User: The target is a phosphoesterase from Acidobacteriota: MLVGLISDTHGLMREQALAALQGSELIIHAGDVGDYNIIKRLSDLAPVVAIRGNIDRGECVQRLPESAVAEAGPARIYVLHDIQRLCLNPAAAGFHVVVSGHSHKHGRSERGGVLYLNPGSAGPSRFRLPVTVARLDLRSTPWSVDFIDLLAGDSHPRQSGLQCG

The starting design is a 67-residue minibinder: MLKVAMNVRRFSDGSYRLIIFIENGDEYDIPIDEPDEKLKPYLGDESIEIEVDDPNFLYVAKKFGLQ

This is the structural model for those sequences.
């Protein structure tokens, strides 16, 4: 099973993100969605499991749960926005993967046999952080994670405040 | 000096949001009216980085009661 991971869109749905998530059989959005239309756009690709982040206060996005459990082939996945708010032991609870966002920093780590993933932010760029999504490939062992820099090979420089006047 | 990344975004329902990331980790997502002449340059897909003492951020901080 191929799982698409995206987070912290803040109202921006990049076409590069949709292209990078093509072929996903499930998509997880780890919060700070912004515009609910993003969930609709992602749903055209695959079933979506989405949670609410800190800034998700609009009528439609506030209906999203604060956390979720996703069953993805061989994996039981726990989804929450801010890893610092984790209040259970994922290994003891039978989770194989924890997906989070919030920090905008993509990464993976493994602790107690549990894979911890943050896809990074797919939203507006900030402070030289890469703009990313991730693909979790469960089709073979060991499971693999691919972080996709959405702006790699893009020649559009980020603007500074030099044009304000 | 801390940096600020500012972005004005029009959502699919026609509303506008002012999205602010401060280098210290603070973030704001503020509903606003149609952007005025000071905010129009920030309308788009990407953030524009300015200093925390930039007049445009000071304008926003005062107008919306930030910090």
């Amino acid at each position: 099973m191929l799982v698409g991971l995206i987070s912290d869109t803040h109202g921006l749905m990049r076409e590069q993100a949709l292209a990078a998530l093509q072929g996903s059989e499930l998509i997880i959005h780890a919060g700070d969605v912004g515009d609910y239309n993003i969930i609709k756009r992602l749903s055209d690709l695959a079933p979506v499991v989405a949670i609410r982040g800190n800034i998700d206060r609009g009528e439609c996005v506030q209906r999203l749960p604060e956390s979720a459990v996703a069953e993805a082939g061989p994996a039981r996945i726990y989804v929450l926005h801010d890893i610092q708010r984790l209040c259970l032991n994922p290994a003891a609870a039978g989770f194989h993967v924890v997906v989070s966002g919030h920090s905008h920093k993509h990464g993976r780590s493994e602790r107690g046999g549990v894979l911890y993933l943050n896809p990074g932010s797919a939203g507006p760029s900030r402070f030289r952080l890469p703009v990313t999504v991730a693909r979790l490939d469960l089709r073979s062992t060991p499971w693999s994670v691919d972080f996709i820099d959405l702006l790699a090979g893009d020649s559009h420089p980020r603007q500074s405040g030099l044009q304000c006047g | 000096m801390l940096k600020v990344a500012m972005n004005v975004r029009r959502f699919s329902d026609g509303s506008y949001r002012l999205i602010i990331f401060i280098e210290n980790g603070d973030e704001y997502d503020i509903p606003i009216d149609e952007p005025d002449e000071k905010l129009k340059p920030y309308l788009g897909d990407e953030s524009i980085e300015i200093e925390v003492d930039d007049p445009n951020f000071l304008y926003v901080a005062k107008k919306f009661g930030l910090q």

Where do they meet?

Expert: Mostly at target loops, around His10 to Arg14, Asp32 to Asp35, Ile55, His104 and Pro124 to Phe127. The binder covers these with its strands and adjoining loops. All structures and binding outcomes here are computed, not measured.

User: What happens with Ile19→Gln, Ile22→Val and Asp45→Tyr in the binder?

Expert: Computed binding goes down sharply against the parent sequence, meaning the best design so far. Originally, Ile19 rests on target His10, Asp45 meets target Leu12, and Ile22 grazes target Phe127. The candidate has no reliable placement, so its contacts are unknown.

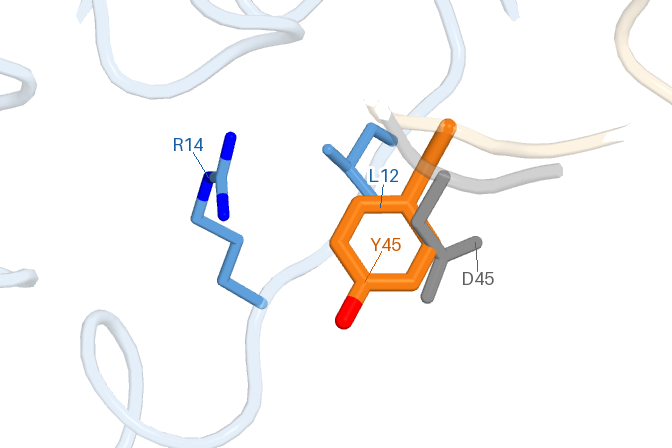
Asp45→Tyr is overlaid on the earlier pose, with the old side chain gray, the new one orange, and target Leu12 and Arg14 blue. The close-ups each come from a single predicted structure, whose polar contacts are dashed; the discussion ignores those that don't recur across predictions.

User: How about Val4→Phe, Arg9→His and Ile19→Met?

Expert: These are predicted to be very harmful, leaving the binding geometry uncertain. Histidine may lack the reach that lets Arg9 lie against target Gly11 and Leu12, but either accompanying strand replacement could be responsible.

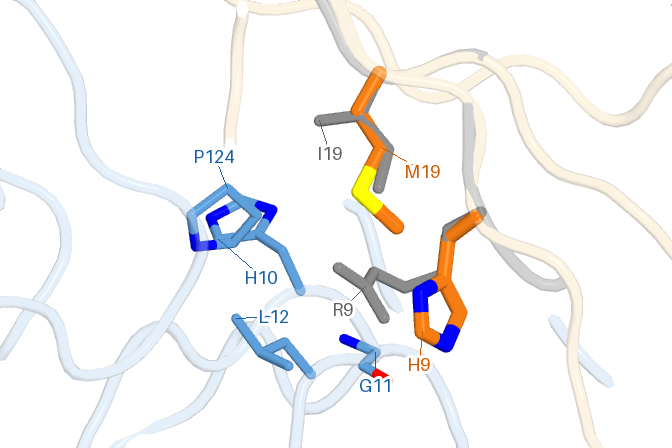
Arg9→His and Ile19→Met are overlaid on the earlier pose near target His10, Gly11, Leu12 and Pro124.

User: And Lys3→Arg with Phe21→Lys?

Expert: Computed binding falls steeply, and no convincing complex emerges. Lys3 originally touches target Phe127, while Phe21 sits among target His10, His104, Arg126 and Phe127. Trading that ring for a positive charge beside an arginine is plausibly costly.

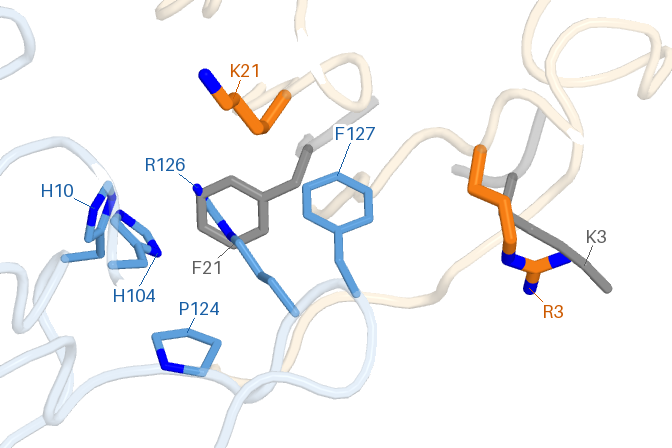
Phe21→Lys and Lys3→Arg appear with target His10, His104, Arg126 and Phe127.

User: What do Ile19→Leu and Glu49→Asp do?

Expert: Computed binding goes up, and this candidate becomes the parent sequence. On the fourth strand, the shorter Asp49 still touches target Phe127 and hydrogen-bonds to its backbone. Leu19 only brushes target His10 and Pro124, whereas isoleucine rests against the histidine. These contacts do not readily explain the gain.

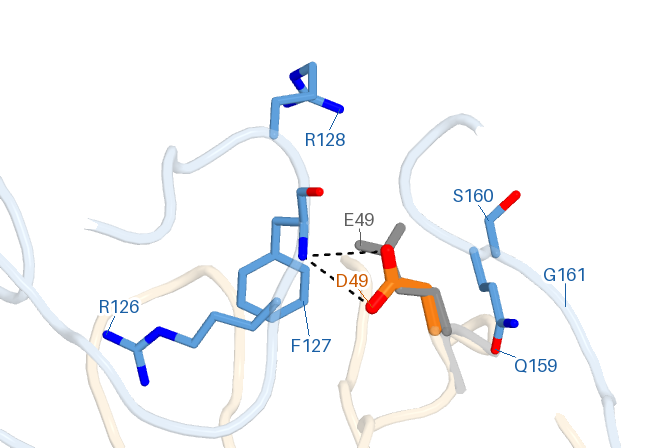
Glu49→Asp is shown beside target Arg126, Phe127 and Arg128.

User: What about Phe21→Tyr, Glu23→Thr and Ile48→Ser?

Expert: The set is predicted to be strongly harmful. Tyr21 keeps target Arg126 and Phe127 but loses His10, and binder Asn7 leaves target Pro124. Thr23 still touches target Phe127, and binder Glu27 gains a salt bridge to target Arg126. The tyrosine hydroxyl may fit poorly, or Ser48, which has no lasting target contact, may weaken the fold.

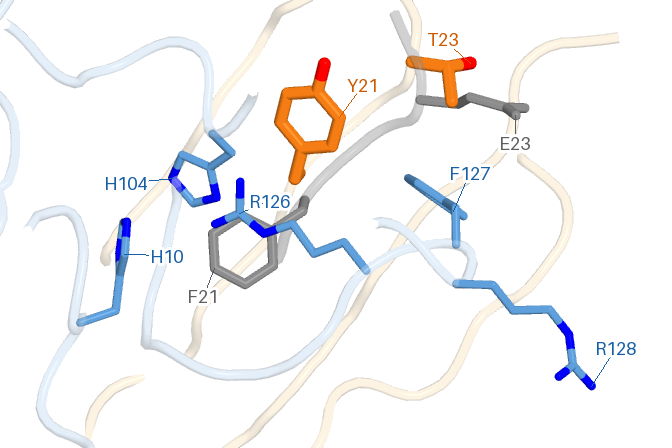
Phe21→Tyr and Glu23→Thr appear with target His10, His104, Arg126 and Phe127.

User: How do Glu23→Lys and Ser47→Asp fare?

Expert: Computed binding drops a long way, with no dependable pose. In the parent sequence, Glu23 touches target Phe127 and Ser47 hydrogen-bonds to the backbone of target Ser125. Aspartate's charged side chain cannot donate a hydrogen bond, which might matter here.

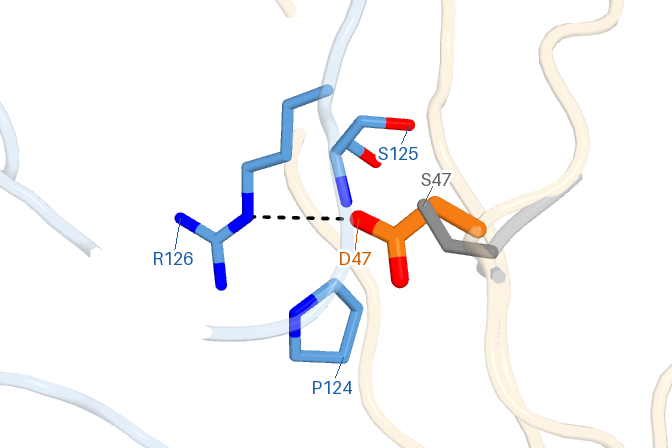
Ser47→Asp is drawn with target Pro124, Ser125 and Arg126.

User: And Arg9→Tyr with Ile48→Val?

Expert: This pair is predicted to do great harm, and the binder's position becomes unclear. Arg9 lies along target Gly11 and Leu12, hydrogen-bonding to the glycine backbone, an arrangement a rigid ring may not reproduce. Val48 could also contribute through the fold.

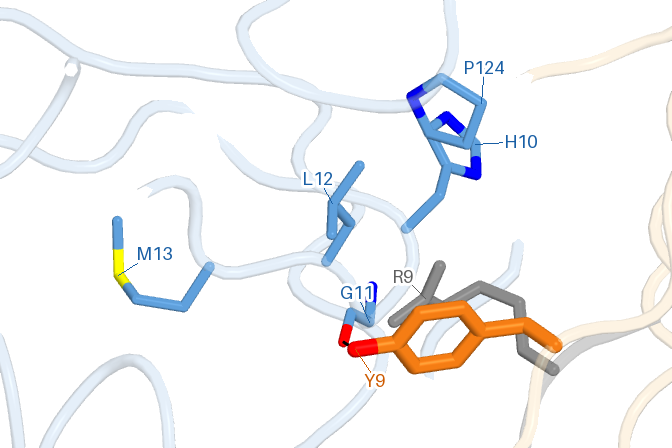
Arg9→Tyr appears near target His10, Gly11 and Leu12.

User: What follows from Tyr42→Leu and Ile48→Met?

Expert: Computed binding goes far down, without a trustworthy complex. Neither original residue touches the target consistently, so contacts offer no explanation. They may support the binder's own structure.

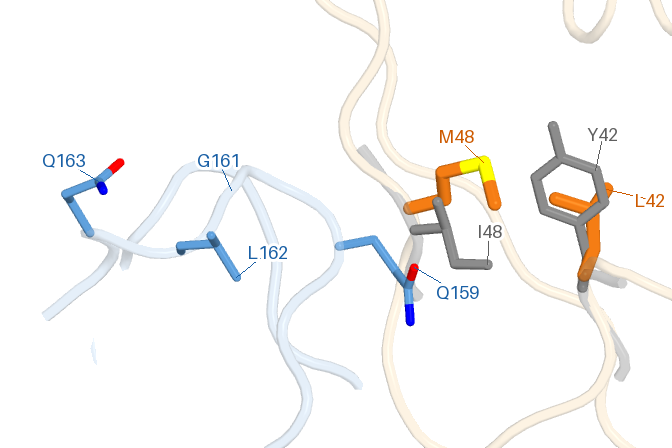
Ile48→Met and Tyr42→Leu are shown with target Gln159, Gly161, Leu162 and Gln163.

User: How about Glu46→Asp and Ser47→Ala?

Expert: They are predicted to be helpful, and both enter the parent sequence. Asp46 keeps the salt bridge to target Arg14 and hydrogen bonds to target Ser125, and now nestles against that serine. Ala47 bonds to it backbone to backbone, needing no hydroxyl. Shorter side chains may let this loop sit closer. Elsewhere, binder Glu27 gains bonds to target His104 and Arg126, while binder Arg9 loses its bond to target Gly11.

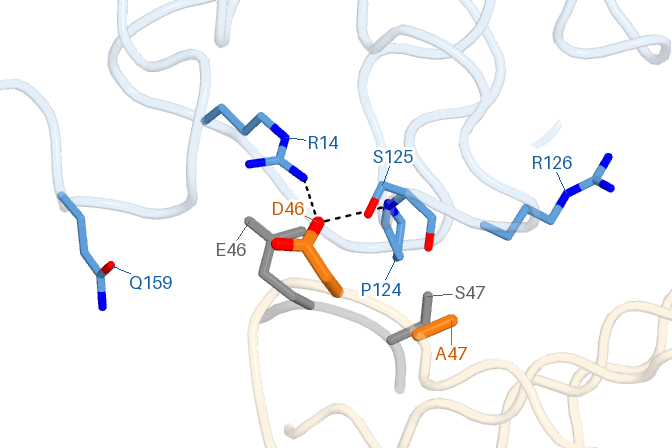
Glu46→Asp and Ser47→Ala appear beside target Arg14, Pro124 and Ser125.

User: What of Glu27→Phe and Asp49→Lys?

Expert: Computed binding plunges, and no pose is credible. Phenylalanine cannot keep Glu27's polar bonds to target His104 and Arg126. Lys49 reverses the charge beside target Phe127, whose flanking arginines may repel it.

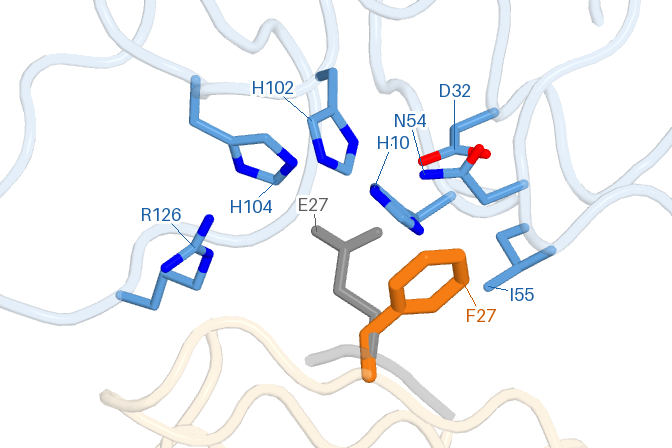
Glu27→Phe is overlaid on the earlier pose near target His10, Asp32, His104 and Arg126.

User: And Lys3→Met, Asn7→Ile and Ser12→Gln?

Expert: Together they are predicted to be very harmful. Met3 and Ile7 retain contact with target Phe127 and Pro124, respectively. Gln12, however, loses serine's hydrogen bonds to target Asp35 and its contact with Asn37, suggesting that this loop position suits a small side chain. Binder Phe11 also leaves target Gly34, and binder Glu27 loses its salt bridge.

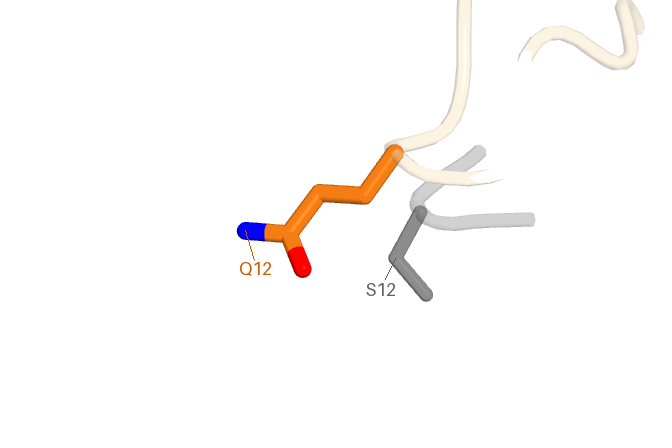
Ser12→Gln is shown with the old binder overlaid on the new pose and no target residue near enough to draw.

User: What happens with Phe11→Leu, Asp29→Trp and Lys38→Val?

Expert: Computed binding rises, and all three are carried forward. On the third strand, Asp29 touches only target Ile55, whereas Trp29 also reaches His10 and Gly34. The smaller Leu11 keeps only target Asp35, and position 38 stays off the interface. Binder Leu19 settles against target His10 and Pro124, while binder Glu27 trades target His104 and Arg126 for a hydrogen bond to His10. The broad indole plausibly improves packing, though its effect is not isolated.

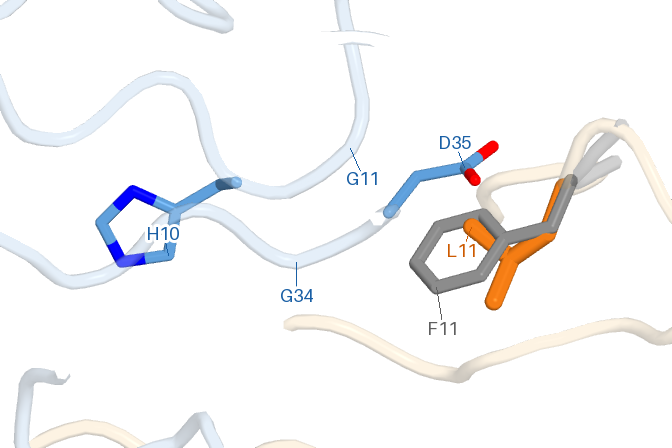
Phe11→Leu appears with target His10, Gly11, Gly34 and Asp35.

User: How do Asp13→His, Glu23→Lys and Asp46→Glu compare?

Expert: They are predicted to be harmless, with about the same result, so the parent sequence stays. Position 13 remains without a stable target partner, and Lys23 still touches target Phe127. Glu46 keeps the bonds to target Arg14 and Ser125, though with less packing. Tolerance of Lys23 here hints that Ser47→Asp drives the loss in their earlier pairing.

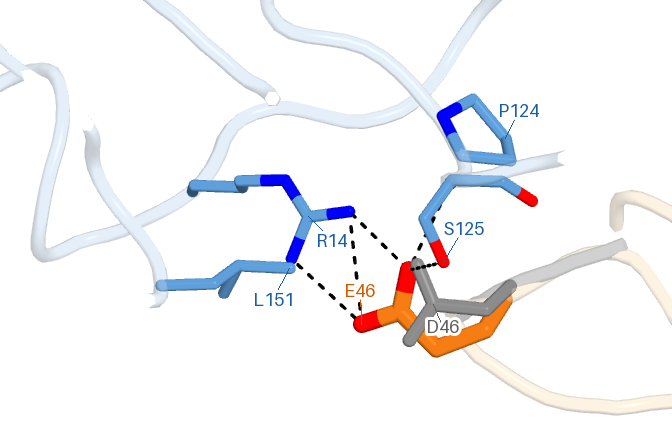
Asp46→Glu is drawn near target Arg14, Pro124 and Ser125.

User: What about Trp29→Ser with Asp49→Glu?

Expert: Computed binding goes down heavily. Ser29 keeps target Ile55 but loses His10 and Gly34, and binder Leu19 and Glu27 lose their hold on that histidine too. Glu49 preserves the contacts with target Phe127. The missing indole is the likelier cause, although both replacements may contribute.

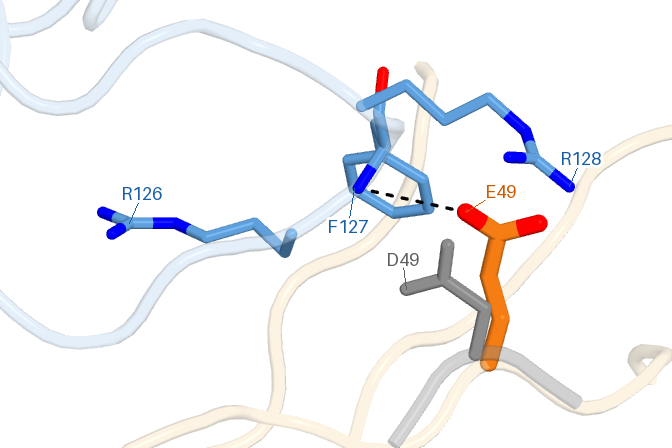
Asp49→Glu appears beside target Arg126, Phe127 and Arg128.

User: And Phe21→Trp, Asp45→Val and Asp49→Val?

Expert: This combination is predicted to be harmful. Trp21 adds contact with target Pro124 as binder Leu19 loses it. Val45 only skims target Leu12, and Val49 touches target Phe127 without the backbone hydrogen bond. These losses may outweigh anything the larger ring offers.

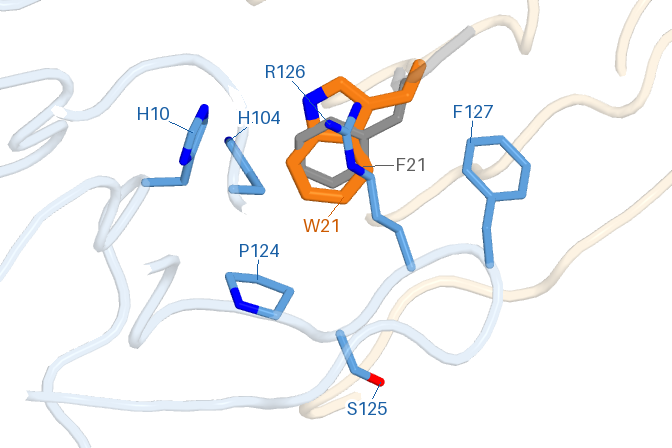
Phe21→Trp is shown among target His10, His104, Pro124, Arg126 and Phe127.

User: What do Asn7→Leu and Leu11→Pro do?

Expert: Computed binding declines greatly, and the binder cannot be placed reliably. In the parent sequence, these first-strand residues meet target Pro124 and Asp35, respectively. Proline may distort the strand and displace neighbouring binder Ser12.

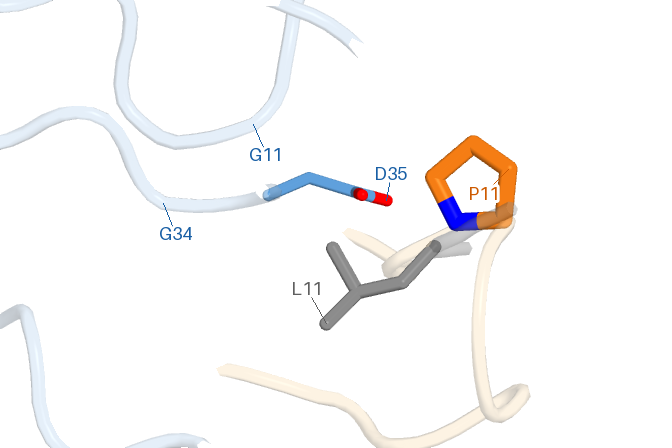
Leu11→Pro appears with target Gly11, Gly34 and Asp35.

User: How about Asn7→Glu and Asp45→Leu?

Expert: They are predicted to be severely harmful. Glu7 still meets target Pro124, while Leu45 makes only glancing contact with target Leu12, where aspartate rests more fully. A charge against the nonpolar proline may be costly, but these modest contact changes hardly explain so large a loss.

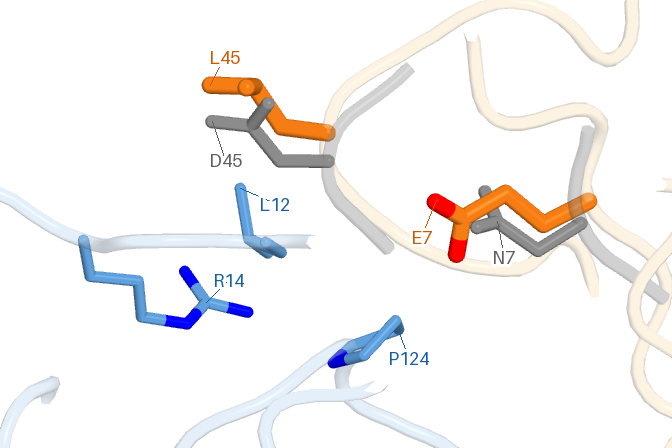
Asp45→Leu and Asn7→Glu are drawn with target Leu12, Arg14 and Pro124.

User: Which design comes out best overall?

Expert: The one carrying Phe11→Leu, Ile19→Leu, Asp29→Trp, Lys38→Val, Glu46→Asp, Ser47→Ala and Glu49→Asp. Its computed binding is far above the starting design's, and its interface is confidently predicted.

Its sequence is: MLKVAMNVRRLSDGSYRLLIFIENGDEYWIPIDEPDEVLKPYLGDDAIDIEVDDPNFLYVAKKFGLQ

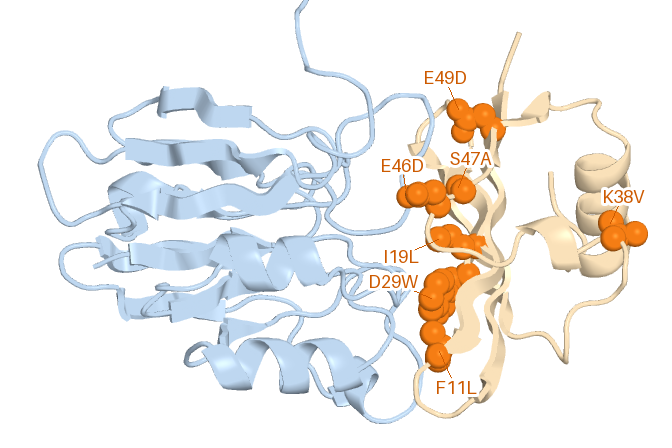
The whole final complex shows the target in pale blue and the binder in pale orange, with side chains that differ from the start as orange spheres.

User: What does this target want from a binder?

Expert: The predictions favor a hydrophobic strand face around target His10. Binder Phe21 also reaches target His104, Arg126 and Phe127, aliphatic Leu19 reaches target Pro124, and the large ring of Trp29 extends to target Gly34 and Ile55.

Around that face, they favor polar anchors: a small Ser12 bonding to target Asp35, either acid at position 46 for target Arg14 and Ser125, and Asp49 for the backbone of target Phe127. A compact Ala47 bonds through its own backbone, while Asn7 meets target Pro124, and Arg9 and Asp45 cover target Leu12.

They disfavor binders with lysine or tyrosine at 21, serine at 29, rings at 9, proline at 11, glutamine at 12 or aspartate at 47, and those that lose Ile48 or the acids at 27, 45 or 49. Every candidate combines replacements, so each single-position preference remains an inference.